# Designing a minibinder for ABC-three component system middle component 6

The target is ABC-three component system middle component 6 from Coprobacillaceae.

Target sequence: MILSNNSNPKNSLYFIGGIILTLMKKKEEYDYLELYTELRNNHNISFQLYNYVLDWLYLISAIKFDEKEGVIKCL

Starting binder: SNKKLELKKKKLEFKKKLIKSIKEKFKDESADEIKEEIYEDYEELQKEIDDIYEEDKDSSDEEEAEELYDSMKFIAELFLEELLSILDEIEQ

Here is the predicted structure of the unmutated complex.
Amino acid sequence: MILSNNSNPKNSLYFIGGIILTLMKKKEEYDYLELYTELRNNHNISFQLYNYVLDWLYLISAIKFDEKEGVIKCL
Amino acid sequence: SNKKLELKKKKLEFKKKLIKSIKEKFKDESADEIKEEIYEDYEELQKEIDDIYEEDKDSSDEEEAEELYDSMKFIAELFLEELLSILDEIEQ
Repeated sequence: MILSNNSNPKNSLYFIGGIILTLMKKKEEYDYLELYTELRNNHNISFQLYNYVLDWLYLISAIKFDEKEGVIKCL
Repeated sequence: SNKKLELKKKKLEFKKKLIKSIKEKFKDESADEIKEEIYEDYEELQKEIDDIYEEDKDSSDEEEAEELYDSMKFIAELFLEELLSILDEIEQ
């Protein structure tokens, strides 16, 4: 499927990406590690999966990165 | 600036993979058939997002469930637009 992944819906890029974007609506900018820390408060995802989803969100133009320290900005 | 360059390379490689995947479909399908498949996949994704919302609203704060729903829909729409844009580029 071009638009869907082949895994559990709650492990999907859309679900995890949705959680990340929802967190980012509450604060204009997040430090890279700060965002992961806040995500871990309510969700048990690995750091590797977090990075993969962040890269994917960037690839579809849902987020941007600051060049200095990976500060994340929402579009 | 090295991180920005690396991310731009990743974005370009991602787009190249999508273009390649769509071009492979043109061997057996018309543009209209490919577009129909994209919309069918989008409809399946919408149903999955709806199911997540229905499950989430029963077990969490309604406002948070709606924000997550909106965020997932936004992401799905962005990806759909990217796929359709690539399809249009290939047709030209």

All structures and outcomes here are computed predictions, untested by experiment.

## Trial 1

The starting binder is the first parent sequence. Its K11, in helix 1, touches target Y58 and L59 and hydrogen-bonds to S61, while its L78, in helix 3, meets target A62. How would K to A at position 11 and L to F at position 78 change engagement?

Predicted engagement weakens sharply, with no reliable placement on the target. Alanine lacks lysine's reach and bonding group, which may contribute.

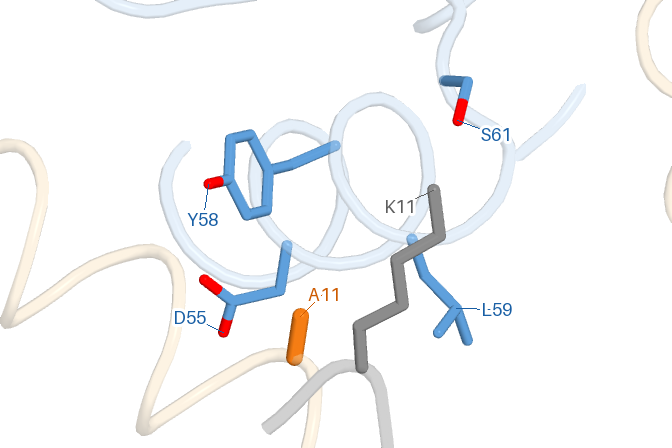
K to A at position 11 near target Y58, L59 and S61, with the old side chain gray, the new orange and target residues blue. In every panel, a dashed line is a polar contact in that particular model; a bond that most other predictions lack is treated as absent in the text.

## Trial 2

Binder F14 touches target L59, binder L68 covers target F15, G18 and I19, and binder S71 meets target G18 and hydrogen-bonds to T22. Do F to H at position 14, L to E at position 68 and S to T at position 71 make the binder stick better?

No, predicted binding is far worse, without a dependable pose. Placing charged glutamate against a nonpolar patch is a plausible cause.

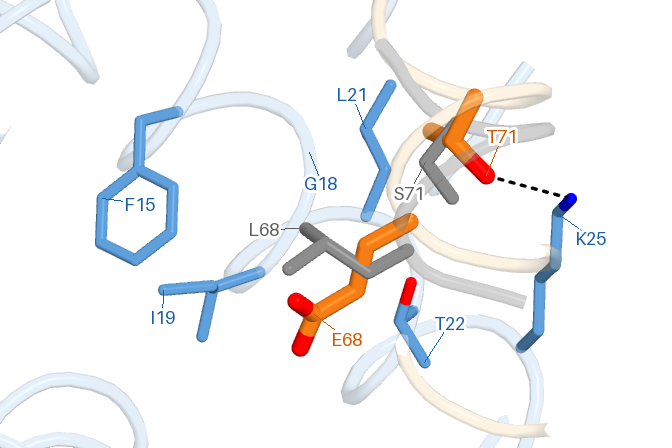
S to T at position 71 and L to E at position 68, near target F15, G18, I19 and T22.

## Trial 3

Binder L7 contacts target Y58 and F65, binder Y42 in helix 2 meets target L3, and binder L68 covers target F15, G18 and I19. Do L to F at position 7, Y to W at position 42 and L to Y at position 68 improve binding, or are they a liability?

They are a large predicted liability, leaving the pose uncertain. Together, the bulkier side chains may crowd the interface.

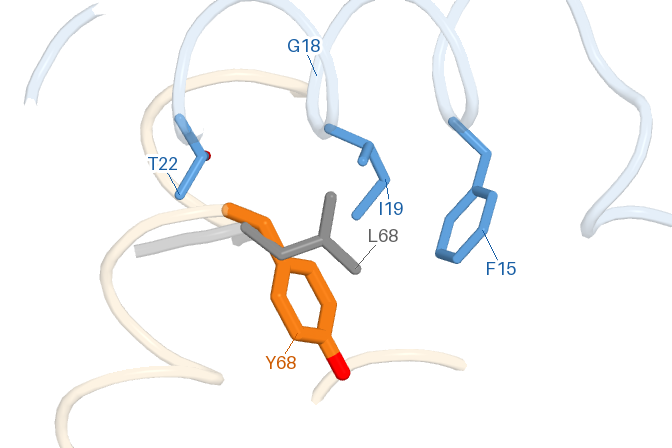
L to Y at position 68, near target F15, G18, I19 and T22.

## Trial 4

In helix 3, binder L78 meets target A62, and binder L83 rests against target I2 and L3. With L to F at position 78 and L to A at position 83, does binding go down?

Yes, it is predicted to drop. Binder F78 reaches target I60, but A83 only grazes I2, and contacts elsewhere with target P9, L21 and W56 disappear. Reduced nonpolar packing probably outweighs the gains.

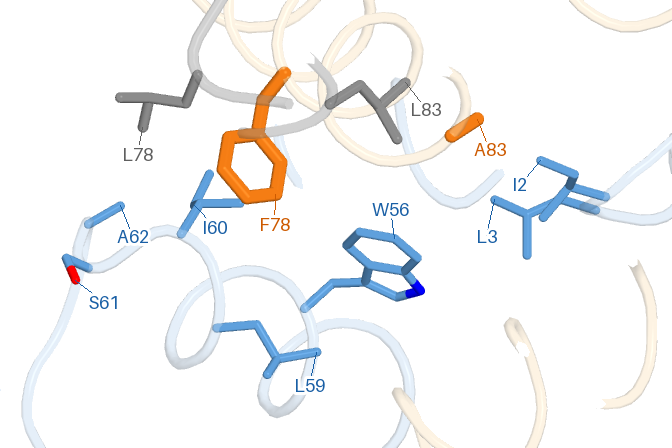
L to F at position 78 and L to A at position 83, near target I2, L3, I60 and A62.

## Trial 5

Binder K8 brushes target Y58, and binder M72, in helix 3, lies against target Y14 and F15. Would K to V at position 8 and M to K at position 72 make a stronger or weaker candidate?

Much weaker, the prediction suggests, with no convincing pose. The aromatic pair may favor methionine's flexible, uncharged chain, although neither edit is isolated.

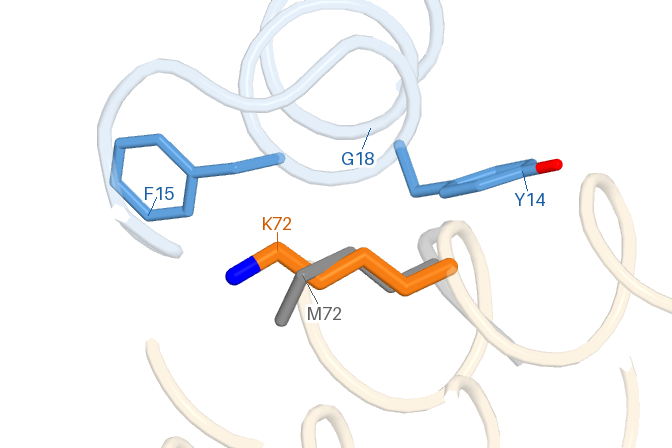
M to K at position 72, near target Y14, F15 and G18.

## Trial 6

Binder E48 meets target P9, binder E62 has no lasting contact, and binder M72 touches target Y14 and F15. Binder I75 nestles among target Y14, G17, L21, W56 and L57. Do E to K at position 48, E to S at position 62, M to L at position 72 and I to A at position 75 hurt binding?

Yes, predicted binding suffers badly, and the pose becomes unreliable. Alanine probably underfills the hydrophobic pocket, and losing methionine may add to the damage.

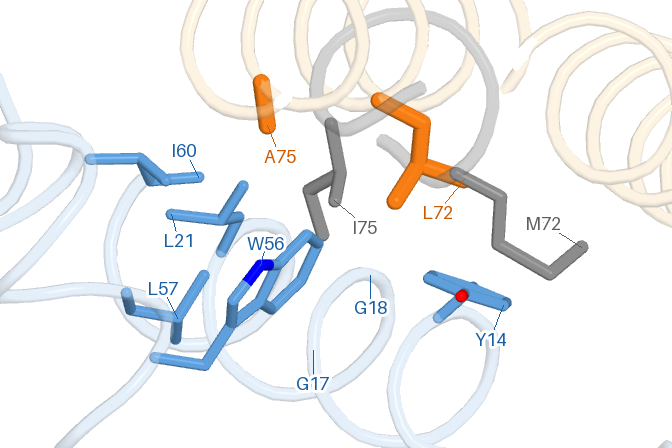
I to A at position 75 and M to L at position 72, near target Y14, L21, W56 and L57.

## Trial 7

Binder E55 forms a salt bridge with target K10, binder E67 skims target T22 and K25, and binder S71 meets target G18 and hydrogen-bonds to T22. How would E to Q at position 55, E to Q at position 67 and S to N at position 71 change engagement?

Predicted engagement is essentially unchanged. The salt bridge goes, but binder Q67 settles against target T22 and K25, and binder N71 keeps the hydrogen bond while adding target L21. Gains and losses may cancel.

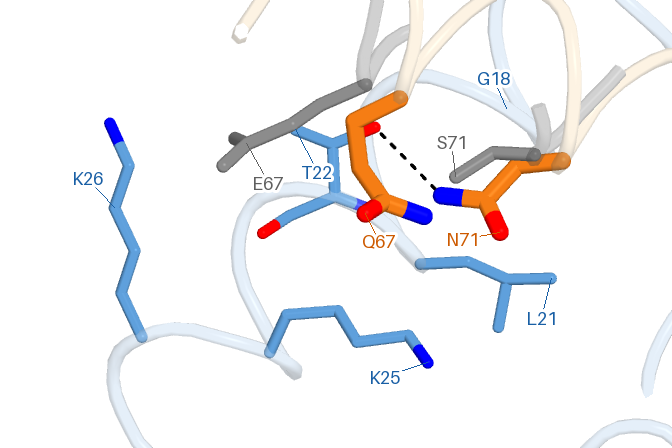
S to N at position 71 and E to Q at position 67, near target G18, L21, T22 and K25.

## Trial 8

Binder S1 lightly touches target E67, while binder I38 and L80 graze target L3. Do S to G at position 1, I to E at position 38 and L to N at position 80 make the binder stick better?

No, predicted binding is far worse, with no trustworthy pose. Such light contacts hardly explain this; the polar replacements might disturb the binder's own core.

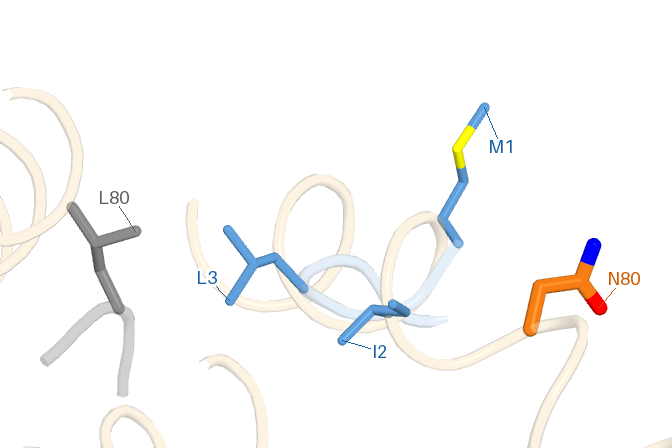
L to N at position 80, laid onto the parent's pose near target M1, I2 and L3.

## Trial 9

Binder L7 touches target Y58 and F65, binder F14 meets target L59, and binder L68 covers target F15, G18 and I19. Do L to A at position 7, F to M at position 14 and L to Y at position 68 help, or are they a liability?

They are a predicted liability. Binder M14 spans target D55, W56 and L59, but A7 loses contact, and Y68 trades target F15 and G18 for T22. Those losses likely dominate.

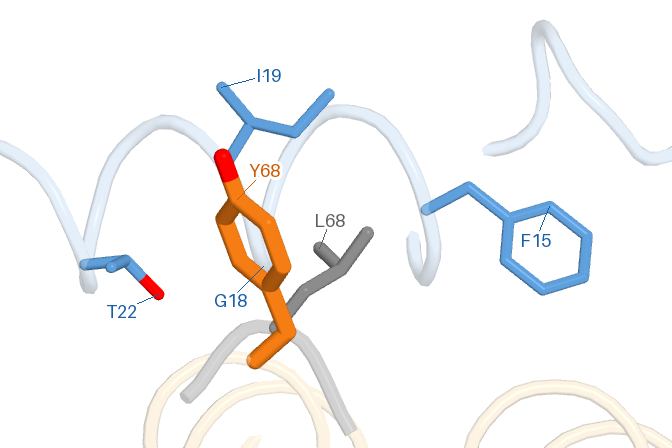
L to Y at position 68, beside target F15, G18, I19 and T22.

## Trial 10

Binder K17 has no lasting contact, binder S71 meets target G18 and hydrogen-bonds to T22, and binder I75 sits among target Y14, G17, L21, W56 and L57. With K to E at position 17, S to N at position 71 and I to L at position 75, does binding go down?

No, predicted binding rises, and this becomes the parent sequence. Binder N71 adds target L21, L75 keeps the pocket contacts except Y14, and E17 stays clear. Binder helix 1 gains contacts with target Y52, D55 and Y58. Leucine may seat the binder better, though no edit is isolated.

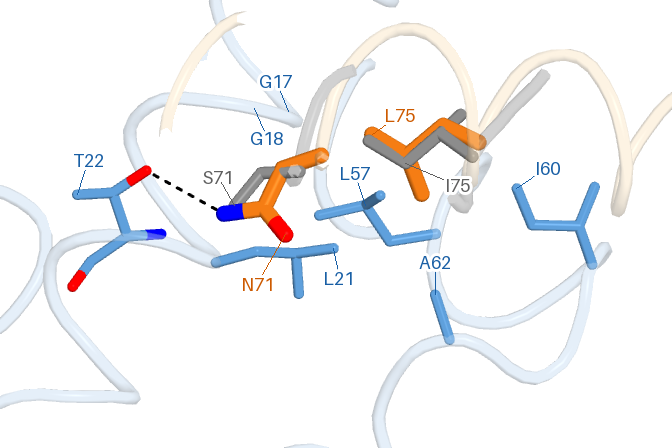
I to L at position 75 and S to N at position 71, near target G17, L21, T22 and L57.

## Trial 11

Binder I52 touches target P9, and binder N71 meets target G18 and L21 and hydrogen-bonds to T22. Would I to R at position 52 and N to R at position 71 make a stronger or weaker candidate?

Neither; predictions are about equivalent, so the parent sequence stays. Binder R52 loses contact. Binder R71 touches target L21, T22 and the like-charged K25, without the hydrogen bond. New contacts from binder K15 and E82 to target L59 may compensate.

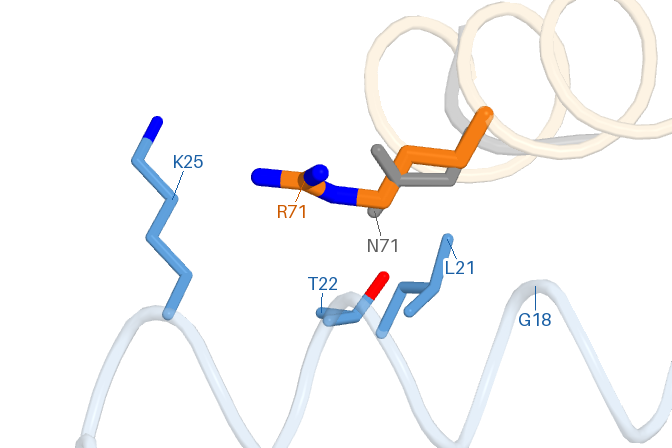
N to R at position 71, near target L21, T22 and K25.

## Trial 12

Binder D41, in helix 2, touches target M1 and L3, while binder E82 brushes target L59 and I60. Do D to S at position 41 and E to N at position 82 hurt binding?

Yes, predicted binding worsens. Binder N82 contacts target I60, but S41 loses M1, and helix 1 sheds contacts with target Y52, D55 and Y58. The shorter side chains may brace the interface less well.

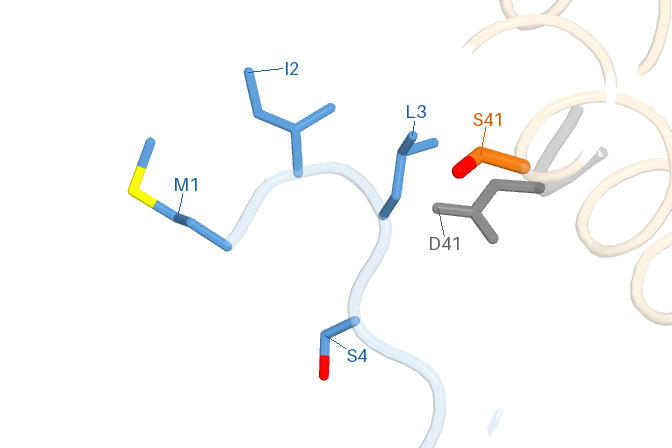
D to S at position 41, near target M1, I2 and L3.

## Trial 13

Binder K8 and K11 touch target Y58, with K11 also reaching L59. Binder N71 meets target G18, L21 and T22, and binder L75 sits among target G17, L21, W56 and L57. How would K to F at position 8, K to R at position 11, N to S at position 71 and L to A at position 75 change engagement?

Predicted engagement weakens. The pose shifts, binder F8 and R11 disengage, S71 loses target L21, and A75 retains only target W56. An underfilled pocket is again a plausible contributor.

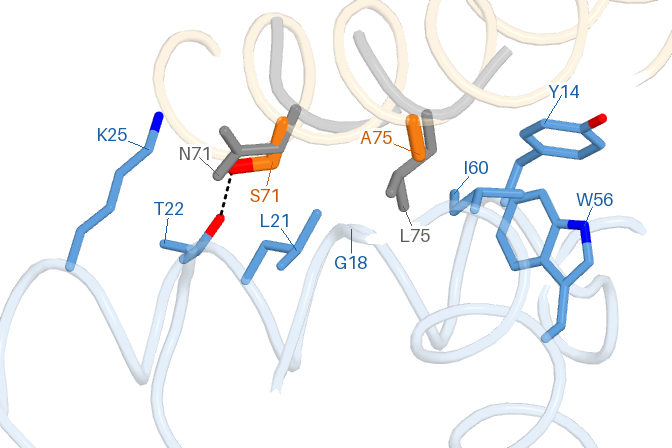
L to A at position 75 and N to S at position 71, near target L21, T22 and W56.

## Trial 14

Binder K8 rests on target Y58, and binder M72 on target Y14 and F15. Do K to E at position 8 and M to L at position 72 make the binder stick better?

No, predicted binding is far worse. Both positions keep their partners, and binder E8 even hydrogen-bonds to target Y58, although binder N71 loses target G18. These contacts leave the large drop unexplained; leucine's branching or the reversed charge could matter.

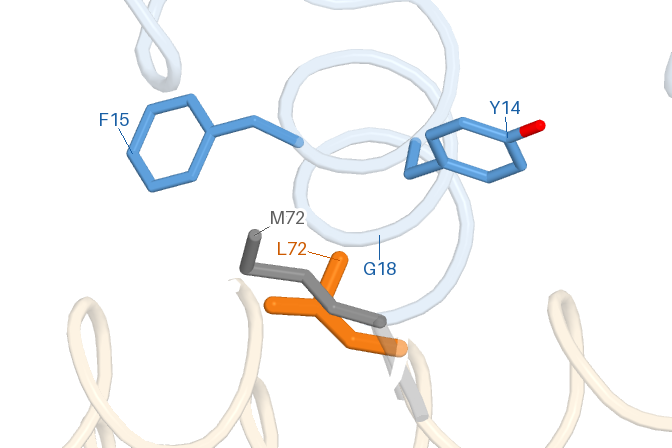
M to L at position 72, near target Y14, F15 and G18.

## Trial 15

Binder F14 now touches target Y52, D55, W56 and L59, while binder Y69 grazes target K10 and F15. Do F to M at position 14 and Y to N at position 69 help, or are they a liability?

They improve predicted binding, giving a new parent sequence. Binder M14 keeps the same partners, N69 makes no lasting contact, and binder D41 gains a hydrogen bond to target I2's backbone. Flexible methionine may fit better, but its appearance in unsuccessful trial 9 leaves the credit uncertain.

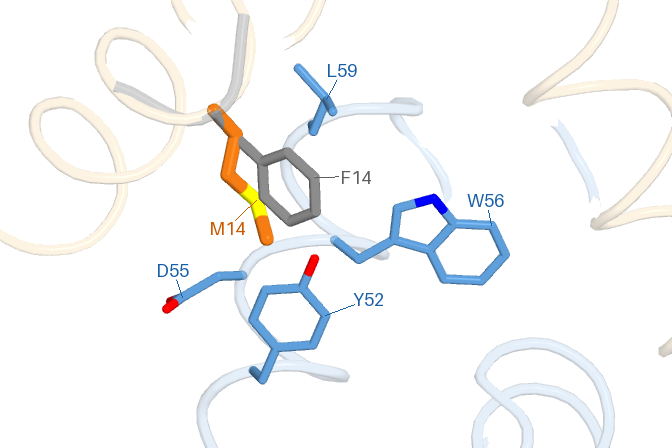
F to M at position 14, near target Y52, D55, W56 and L59.

## Trial 16

Binder L7 touches target Y58 and F65, and binder K10 meets target D55. Binder L45 contacts target L3 and Y14, and binder F74 meets target L21. With L to R at position 7, K to R at position 10, L to T at position 45 and F to I at position 74, does binding go down?

No, predicted binding rises, and these edits are kept. Both arginines form salt bridges with target D55. Binder R7 also retains its aromatic partners and hydrogen-bonds to target Y32. Binder T45 keeps only target Y14, and I74 switches to target L75. Arginine probably suits this acidic, aromatic patch by combining charge with a long stem.

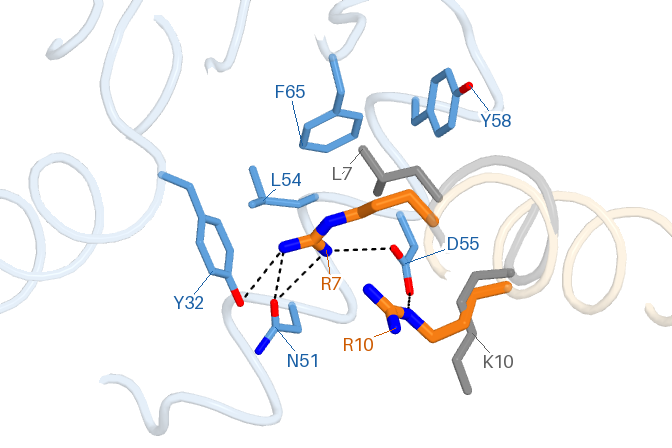
L to R at position 7 and K to R at position 10, near target Y32, D55, Y58 and F65.

## What the target wants

The best design combines the edits of trials 10, 15 and 16, and is predicted to bind far better than the start, with a confidently modelled interface.

Final binder: SNKKLERKKRKLEMKKELIKSIKEKFKDESADEIKEEIYEDYEETQKEIDDIYEEDKDSSDEEEAEELNDNMKILAELFLEELLSILDEIEQ

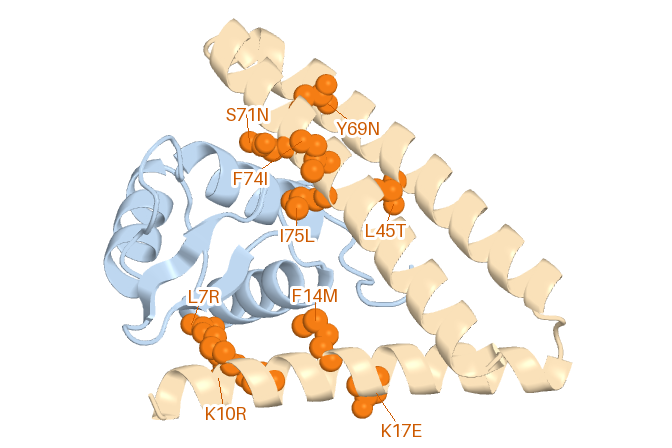
The final complex, with the target pale blue, the binder pale orange and changed side chains as orange spheres.

The predictions favor a nonpolar face on binder helix 3: L68 and M72 against target Y14, F15 and I19, L75 in the pocket lined by target L21, W56 and L57, and L78 and F79 against target I60. Binder position 71 tolerates different polar side chains beside target T22.

On binder helix 1, they favor arginines at 7 and 10 for target D55, lysines at 8 and 11 along target Y58, and methionine at 14 against target W56 and L59.

They disfavor variants that put alanine at binder positions 7, 11, 75 or 83, replace L68 or M72, or make 38 and 80 polar. Because edits always come in groups, each single-position preference remains an inference.